Designing a nanobody against the ribosomal silencing factor RsfS

The target is RsfS from Gammaproteobacteria: MLREELKDFLADKADDMKAENIQIINVEGKSNVTDFMIVCTGTSKRHVASIAEHASEEVKKMGMDPLAMDGEEQGEWVILDMGTSMLHVMQEEQRELYQLEKLWG

The starting nanobody, numbered sequentially along its chain rather than by an antibody scheme, is: QVQLQESGGGLVQAGGSLRLSCAASGSTISSYPNGWYRQAPGKEREFVAAIKIDGGTDYADSVKGRFTISRDNAKNTVYLQMNSLKPEDTAVYYCAVVTLTARLEFYWGQGTQVTVSS

The predicted pose of the binder on its target:
Amino acid sequence: MLREELKDFLADKADDMKAENIQIINVEGKSNVTDFMIVCTGTSKRHVASIAEHASEEVKKMGMDPLAMDGEEQGEWVILDMGTSMLHVMQEEQRELYQLEKLWG
Amino acid sequence: QVQLQESGGGLVQAGGSLRLSCAASGSTISSYPNGWYRQAPGKEREFVAAIKIDGGTDYADSVKGRFTISRDNAKNTVYLQMNSLKPEDTAVYYCAVVTLTARLEFYWGQGTQVTVSS
Repeated sequence: MLREELKDFLADKADDMKAENIQIINVEGKSNVTDFMIVCTGTSKRHVASIAEHASEEVKKMGMDPLAMDGEEQGEWVILDMGTSMLHVMQEEQRELYQLEKLWG
Repeated sequence: QVQLQESGGGLVQAGGSLRLSCAASGSTISSYPNGWYRQAPGKEREFVAAIKIDGGTDYADSVKGRFTISRDNAKNTVYLQMNSLKPEDTAVYYCAVVTLTARLEFYWGQGTQVTVSS
């Protein structure tokens, strides 16, 4: 899957699980570790974990291997690292505090 | 091992001004976005201002037009100019450097107290 398609695929899979306020931030040329950040909000730790798990399983069905998934046990801020794209699933409190869009957008 | 040291806080009358500084070591701050955050007594820490890698800025609605974030790359220092201060601006102010590593990490300073009296 091309990196342009991957970022949209991740956003679509977050939407499948009813993630709120899904945003794609292009960090190409701004970061050494990824090209796109997909940021979205889950309503509970279980919902946050479920969004990330669904996206992970769906990319695996497409023949891709995630590089890492962090924060799943805590469920406050889960990161699915696909290399060229990173999915950030955050509870509202973390989303409002960190303001990733204002820092990287 | 980024280390951040805030300074410039203090007591000021409403309508006054203060300039906060955040000196960084262990990293070049122009390689990352930088932010200012604040925490008032009994409240959650909140976003105040951001300066992006390209120098673009963004602000919380409550401070737009009154606060200005800036960066001096030669001094590895981030500033927050606070004008038209209000009692509601009373808080501990923290600077942050936001790295994008294998895990997104925020590095925080120790904070500097700003108290605005009426």

All structures and binding outcomes described here are computed predictions, and none is a measurement.

1. Q: What does E105R, a charge reversal in the binder's CDR3, do to the starting design? A: Predicted affinity increases. The glutamate has no lasting contact with the target. The arginine forms a salt bridge with target D70, hydrogen bonds to the backbone of D70 and W77, and lies against W77 and I79. A long, positive side chain appears to suit this mix of acidic and hydrophobic groups. This design becomes the parent, the basis for further edits.

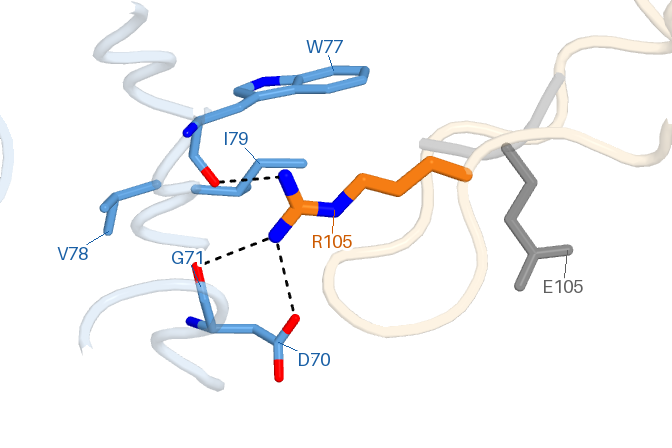
E105R beside target D70, W77 and I79, with the old side chain in gray, the new one in orange and the target's residues in blue. Dashes in these pictures mark polar contacts in a single prediction; the discussion ignores those that don't recur across predictions.

2. Q: How does the parent respond to P33A/D58Q, in CDR1 and CDR2? A: The predicted effect is negative. Binder P33 rests against target L103 and W104, whereas alanine reaches only W104. Glutamine at 58 still touches target K102 but lacks the charge for the aspartate's salt bridge. Either loss could be responsible, and neither edit is kept.

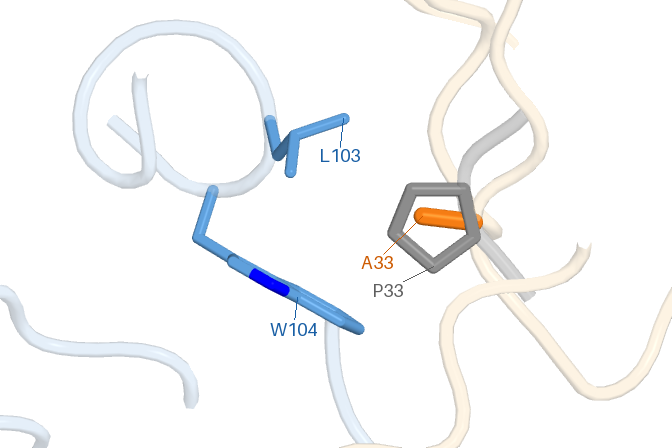
P33A with target L103 and W104.

3. Q: What follows from reversing a charge in CDR2 with K52E? A: Computed binding goes down. Both side chains hydrogen bond to the backbone of target G105, and glutamate even adds contact with L103 and W104. However, binder I53 loses target W104, and binder L100 loses the target's own L100. An acid may be unwelcome beside G105, where the modelled chain ends in a carboxylate. The parent keeps K52.

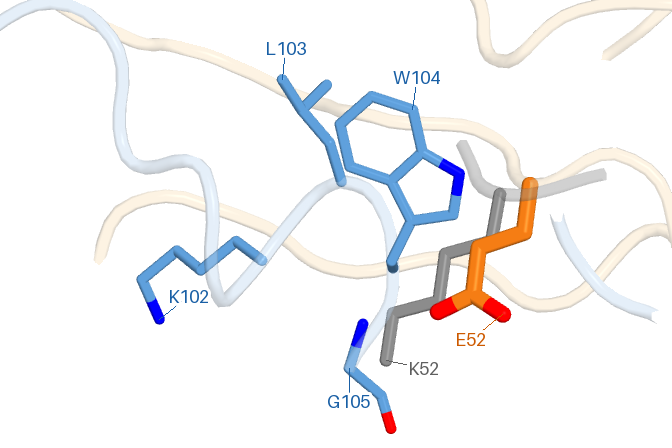
K52E beside target K102, L103, W104 and G105.

4. Q: How does A50F/D58S, a pair of CDR2 edits, compare with the parent? A: It is inferior by the score. Phenylalanine extends the alanine's contact with target L103 to K102, but serine gives up the salt bridge and only grazes K102. In the binder's framework, Y37 loses its hydrogen bond to the target Y98 backbone, R45 leaves L97, and F47 leaves K102. The ring may push the surfaces apart, though its effect cannot be separated from the lost charge. Both edits are dropped.

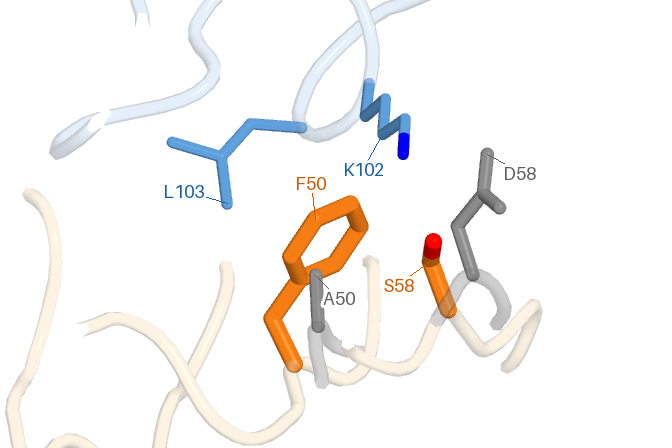
A50F/D58S with target K102 and L103.

5. Q: What happens when L100V shortens a hydrophobic side chain in CDR3? A: Predicted affinity is essentially unchanged. The binder's leucine touches target M37, W77, H88, L100 and W104. Valine retains W77, H88 and W104, while binder T101 picks up target V33. A smaller aliphatic residue seems adequate here, but the parent stays as it is.

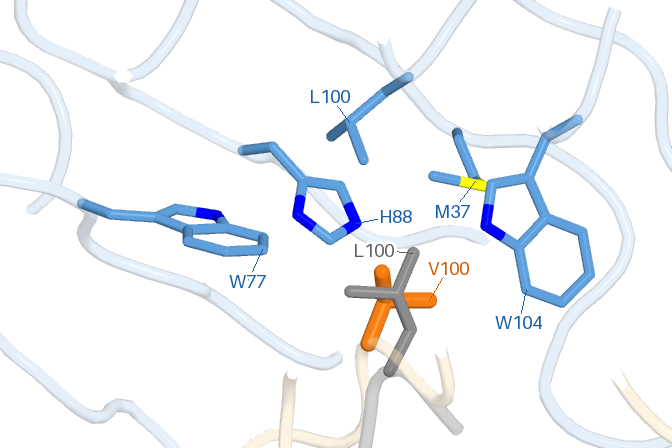
L100V among target M37, W77, H88, L100 and W104.

6. Q: What is the result of T28N/K52R, in CDR1 and CDR2? A: Computed binding goes up. Neither residue at binder position 28 contacts the target steadily. At 52, the lysine's hydrogen bond to the target G105 backbone gives way to one between arginine and the K102 backbone, and arginine also lies along L103, W104 and G105. Its broad, positive tip plausibly suits the end of this helix, although K52R is not tested alone. Both edits enter the parent.

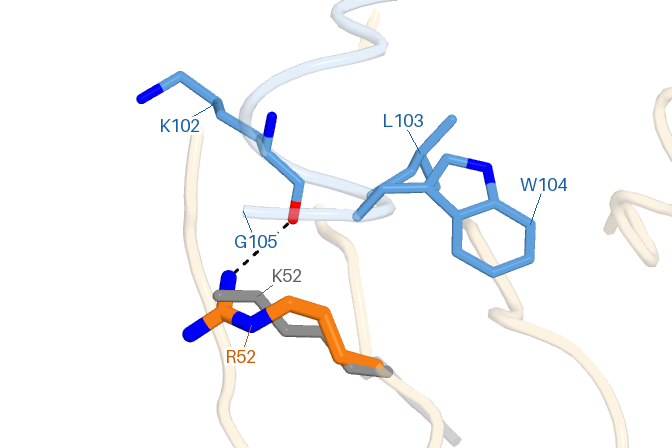
K52R beside target K102, L103, W104 and G105.

7. Q: Where does R52Y/T99E, in CDR2 and CDR3, take the design? A: Predicted affinity decreases sharply. The edits remove the arginine that engages target K102 through G105, and put a charge in place of a threonine that only brushes target V33. The complex can no longer be modelled with confidence, so the new contacts are unknown and neither edit can be singled out. The parent is retained.

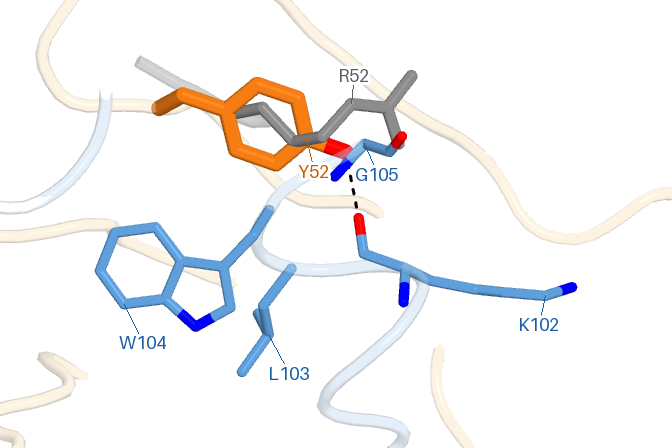
R52Y with target K102, L103, W104 and G105.

8. Q: What does a proline in CDR2, from T57P, do? A: The predicted effect is neutral. Neither threonine nor proline holds a contact with the target. Binder F106 loses touch with target L103, at no evident cost. The design does not replace the parent.

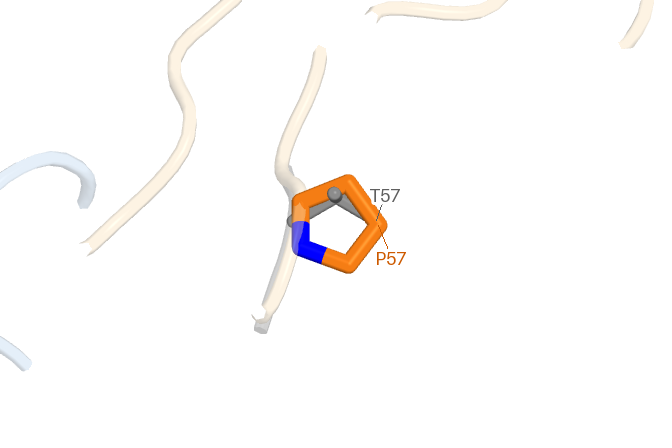
T57P, with no target residue near enough to draw.

9. Q: How does the design fare with Y32N in CDR1? A: Computed binding stays about level. The binder's tyrosine only skims target N32, and the asparagine has no steady partner, so the ring probably contributes little. The parent keeps Y32.

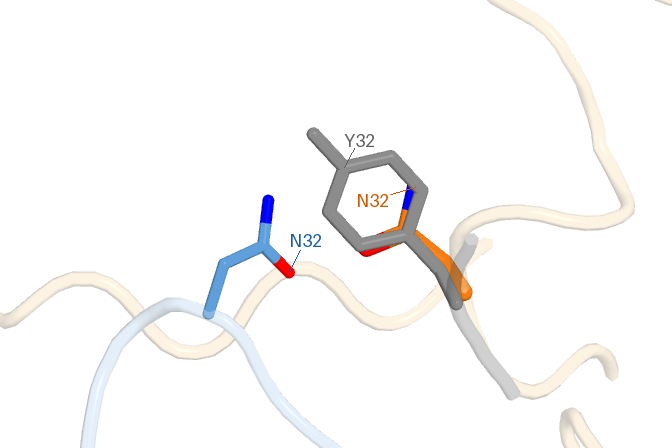
Binder edit Y32N near the target's N32.

10. Q: What comes of D58Y/A102V, in CDR2 and CDR3? A: The design is inferior by the score. Tyrosine at 58 touches target K102, as the aspartate does, but offers no opposite charge. Valine at 102 trades the alanine's contact with target I79 for A68, D70 and D81, a largely acidic setting for a hydrophobic group. Binder F47, R52 and R103 also lose contact with target K102, W104 and D70, respectively. Either edit may be the cause, and both are discarded.

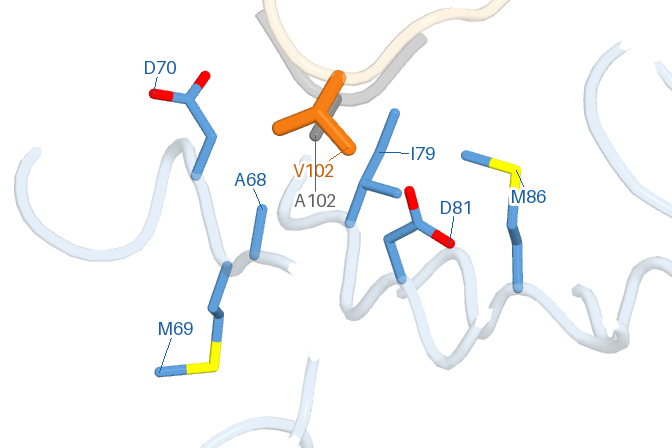
A102V near target A68, D70, I79 and D81.

11. Q: What if L100Y puts an aromatic ring into CDR3? A: Predicted affinity decreases. Tyrosine keeps the leucine's contacts with target M37 and W104 but loses W77 and H88. Binder A102 also parts from target I79, and binder W108 from Y98. Since valine is tolerated here, the site seems to prefer a compact aliphatic group to a large ring with a polar tip. The leucine stays.

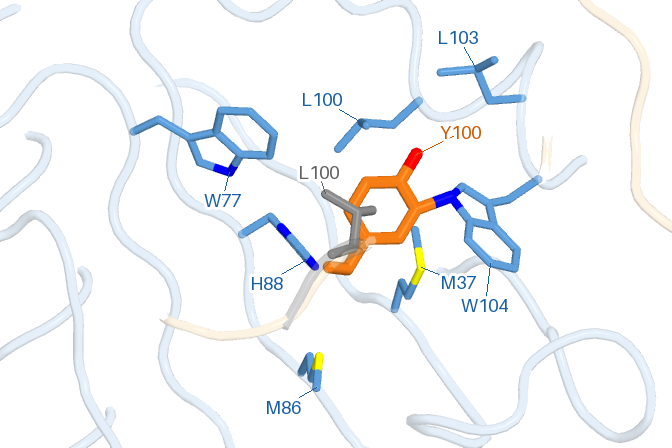
L100Y among target M37, W77, H88 and W104.

12. Q: How does R105Y, also in CDR3, affect the parent? A: The predicted effect is negative. Tyrosine finds no stable contact, forfeiting the arginine's salt bridge to target D70, its backbone hydrogen bonds and its fit against W77 and I79. Nearby contacts rearrange, with binder L104 taking over target W77 from binder L100, but this apparently does not compensate. R105 remains.

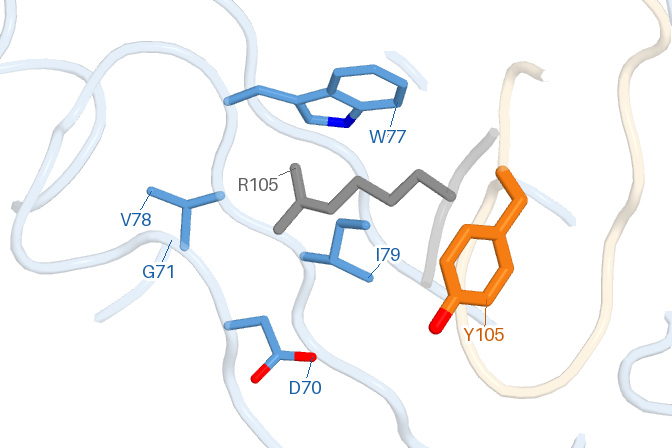
R105Y beside target D70, W77 and I79.

13. Q: What happens when T57P/V98A pairs the CDR2 proline with an edit in CDR3? A: Predicted affinity increases. Position 57 still has no steady contact. Binder V98 presses against target L103, while alanine only lightly meets L103 and W104. Meanwhile, binder Y37 gains contact with target Y98, and binder F106 with target L100. T57P alone is neutral on the same parent, which points to V98A or the combination; the smaller residue may let its neighbours settle closer. This design is the new parent.

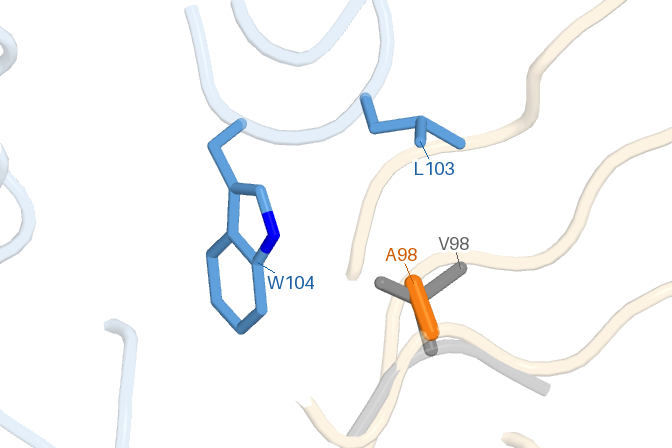
V98A with target L103 and W104.

14. Q: What is the effect of adding a side chain in CDR1 with G35N? A: Computed binding goes down steeply. Glycine scarcely meets target L103, whereas asparagine sits against it. Binder Y37 and W108 both lose contact with target Y98, and binder F106 with target L100. The likely reading is that L103 needs the space glycine leaves, and that a polar amide there props the interface open. The parent keeps G35.

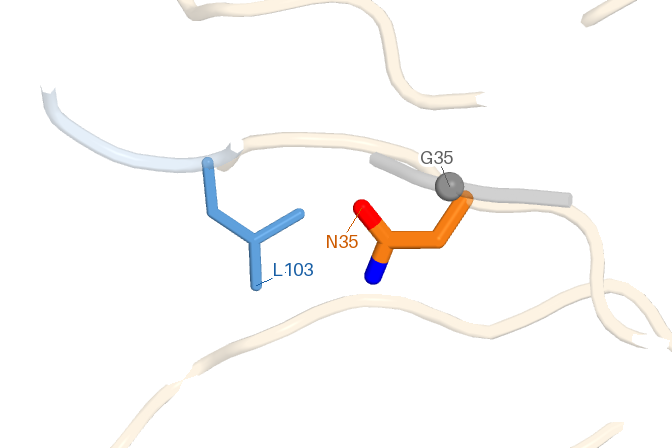
G35N next to target L103.

15. Q: How does R103Y in CDR3 compare with the parent? A: It is superior by the score. The binder's arginine touches target D70 without forming a salt bridge. Tyrosine keeps that contact and adds A68, so the ring may cover this edge of the target's sheet somewhat better. The edit is carried forward.

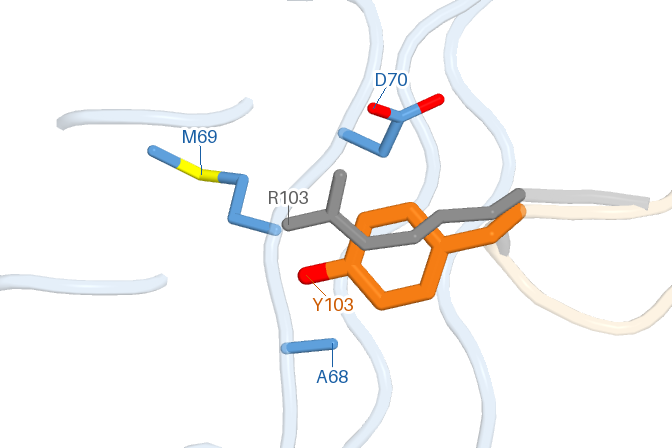
R103Y near target A68, M69 and D70.

16. Q: What does Y59N in CDR2 change? A: Predicted affinity holds roughly steady. Tyrosine and asparagine both have only marginal contact with target K102, which suggests a peripheral position. The edit is not adopted.

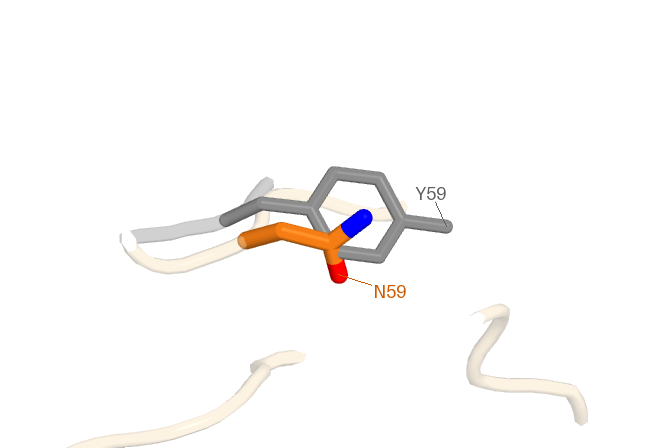
Y59N, with no target residue close enough to show.

17. Q: What results from replacing arginines in CDR2 and CDR3 with R52S/R105L? A: The predicted effect is strongly negative. Serine at 52 loses the hydrogen bond to the target K102 backbone and hardly reaches L103 or G105. Leucine at 105 still lies against target W77 and I79 but can make neither the salt bridge nor the backbone hydrogen bonds. Binder L100 and A102 lose contacts too. The missing polar anchors probably explain the fall, in unknown shares, and both arginines stay.

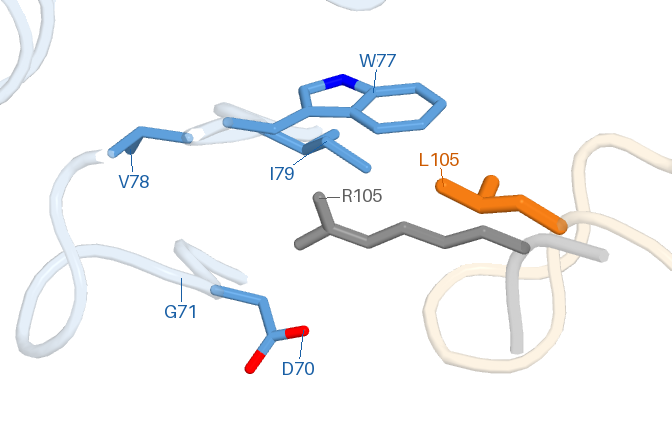
R105L beside target D70, W77 and I79.

18. Q: How does N34M/A102G, in CDR1 and CDR3, turn out? A: Computed binding goes down. Methionine at 34, like asparagine, only grazes target L103. Glycine at 102 loses the alanine's contact with target I79, and neighbouring binder Y103 comes away from A68 and D70. A more flexible CDR3 could account for this, though N34M may also contribute. The parent is unchanged.

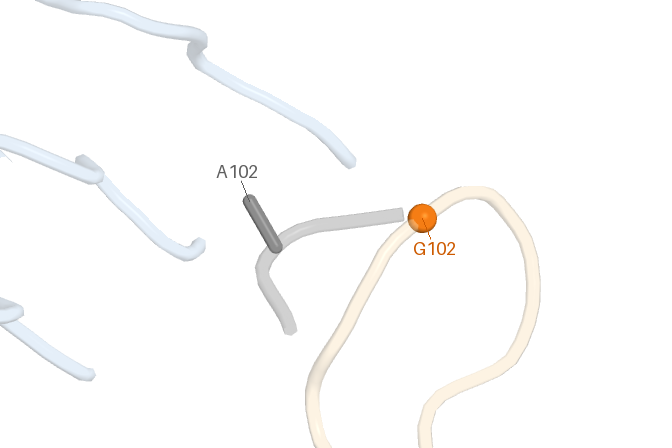
A102G, with the old binder laid onto the new pose and no target residue near enough to draw.

19. Q: What does Y103K do in CDR3? A: The design is about equal to the parent by the score. Lysine gives up the tyrosine's contact with target A68 and only brushes D70. The ring therefore seems dispensable, and the contacts do not fully explain why tyrosine outscores arginine here. The parent keeps Y103.

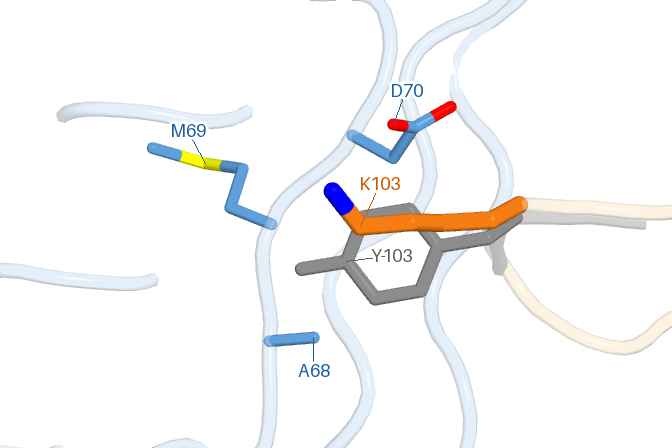
Y103K near target A68, M69 and D70.

The best design overall is design 15, which carries T28N/K52R/T57P/V98A/R103Y/E105R. It is far superior to the start by the score, and its interface is modelled with confidence.

Its sequence is: QVQLQESGGGLVQAGGSLRLSCAASGSNISSYPNGWYRQAPGKEREFVAAIRIDGGPDYADSVKGRFTISRDNAKNTVYLQMNSLKPEDTAVYYCAVATLTAYLRFYWGQGTQVTVSS

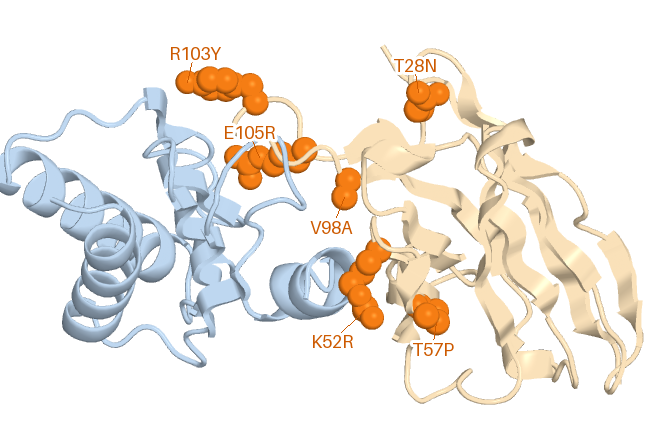
The whole final complex, with the target in pale blue, the binder in pale orange and the side chains that differ from the start as orange spheres.

What does RsfS want from a binder? The predictions favor a close hydrophobic fit around the target's helical stretch from L97 to W104. Binder Y37, R45, F47, F106 and W108 cover much of it, with Y37 also hydrogen bonding to the target Y98 backbone, while P33 and I53 meet target W104. Around target L103, small residues are favored: glycine at binder position 35, alanine at 98 and probably alanine at 50. Binder position 100 suits leucine or valine, set against target W77 and W104.

The predictions also favor charged anchors around this core. The clearest is arginine at binder 105, which pairs with target D70 while lying against W77 and I79. Arginine at 52 reaches the target K102 backbone, and aspartate at 58 can pair with that lysine's side chain. Alanine at 102 fits against target I79, although the evidence for R52, D58 and A102 comes from paired edits. Binder position 103 accepts tyrosine or lysine, and positions 32, 57 and 59 tolerate the changes tried.

The predictions argue against an acid at binder 52 or 105, an uncharged replacement for R105, tyrosine at 100 and, most strongly among the single edits, asparagine at 35, where a new contact with the target comes at the expense of the surrounding fit.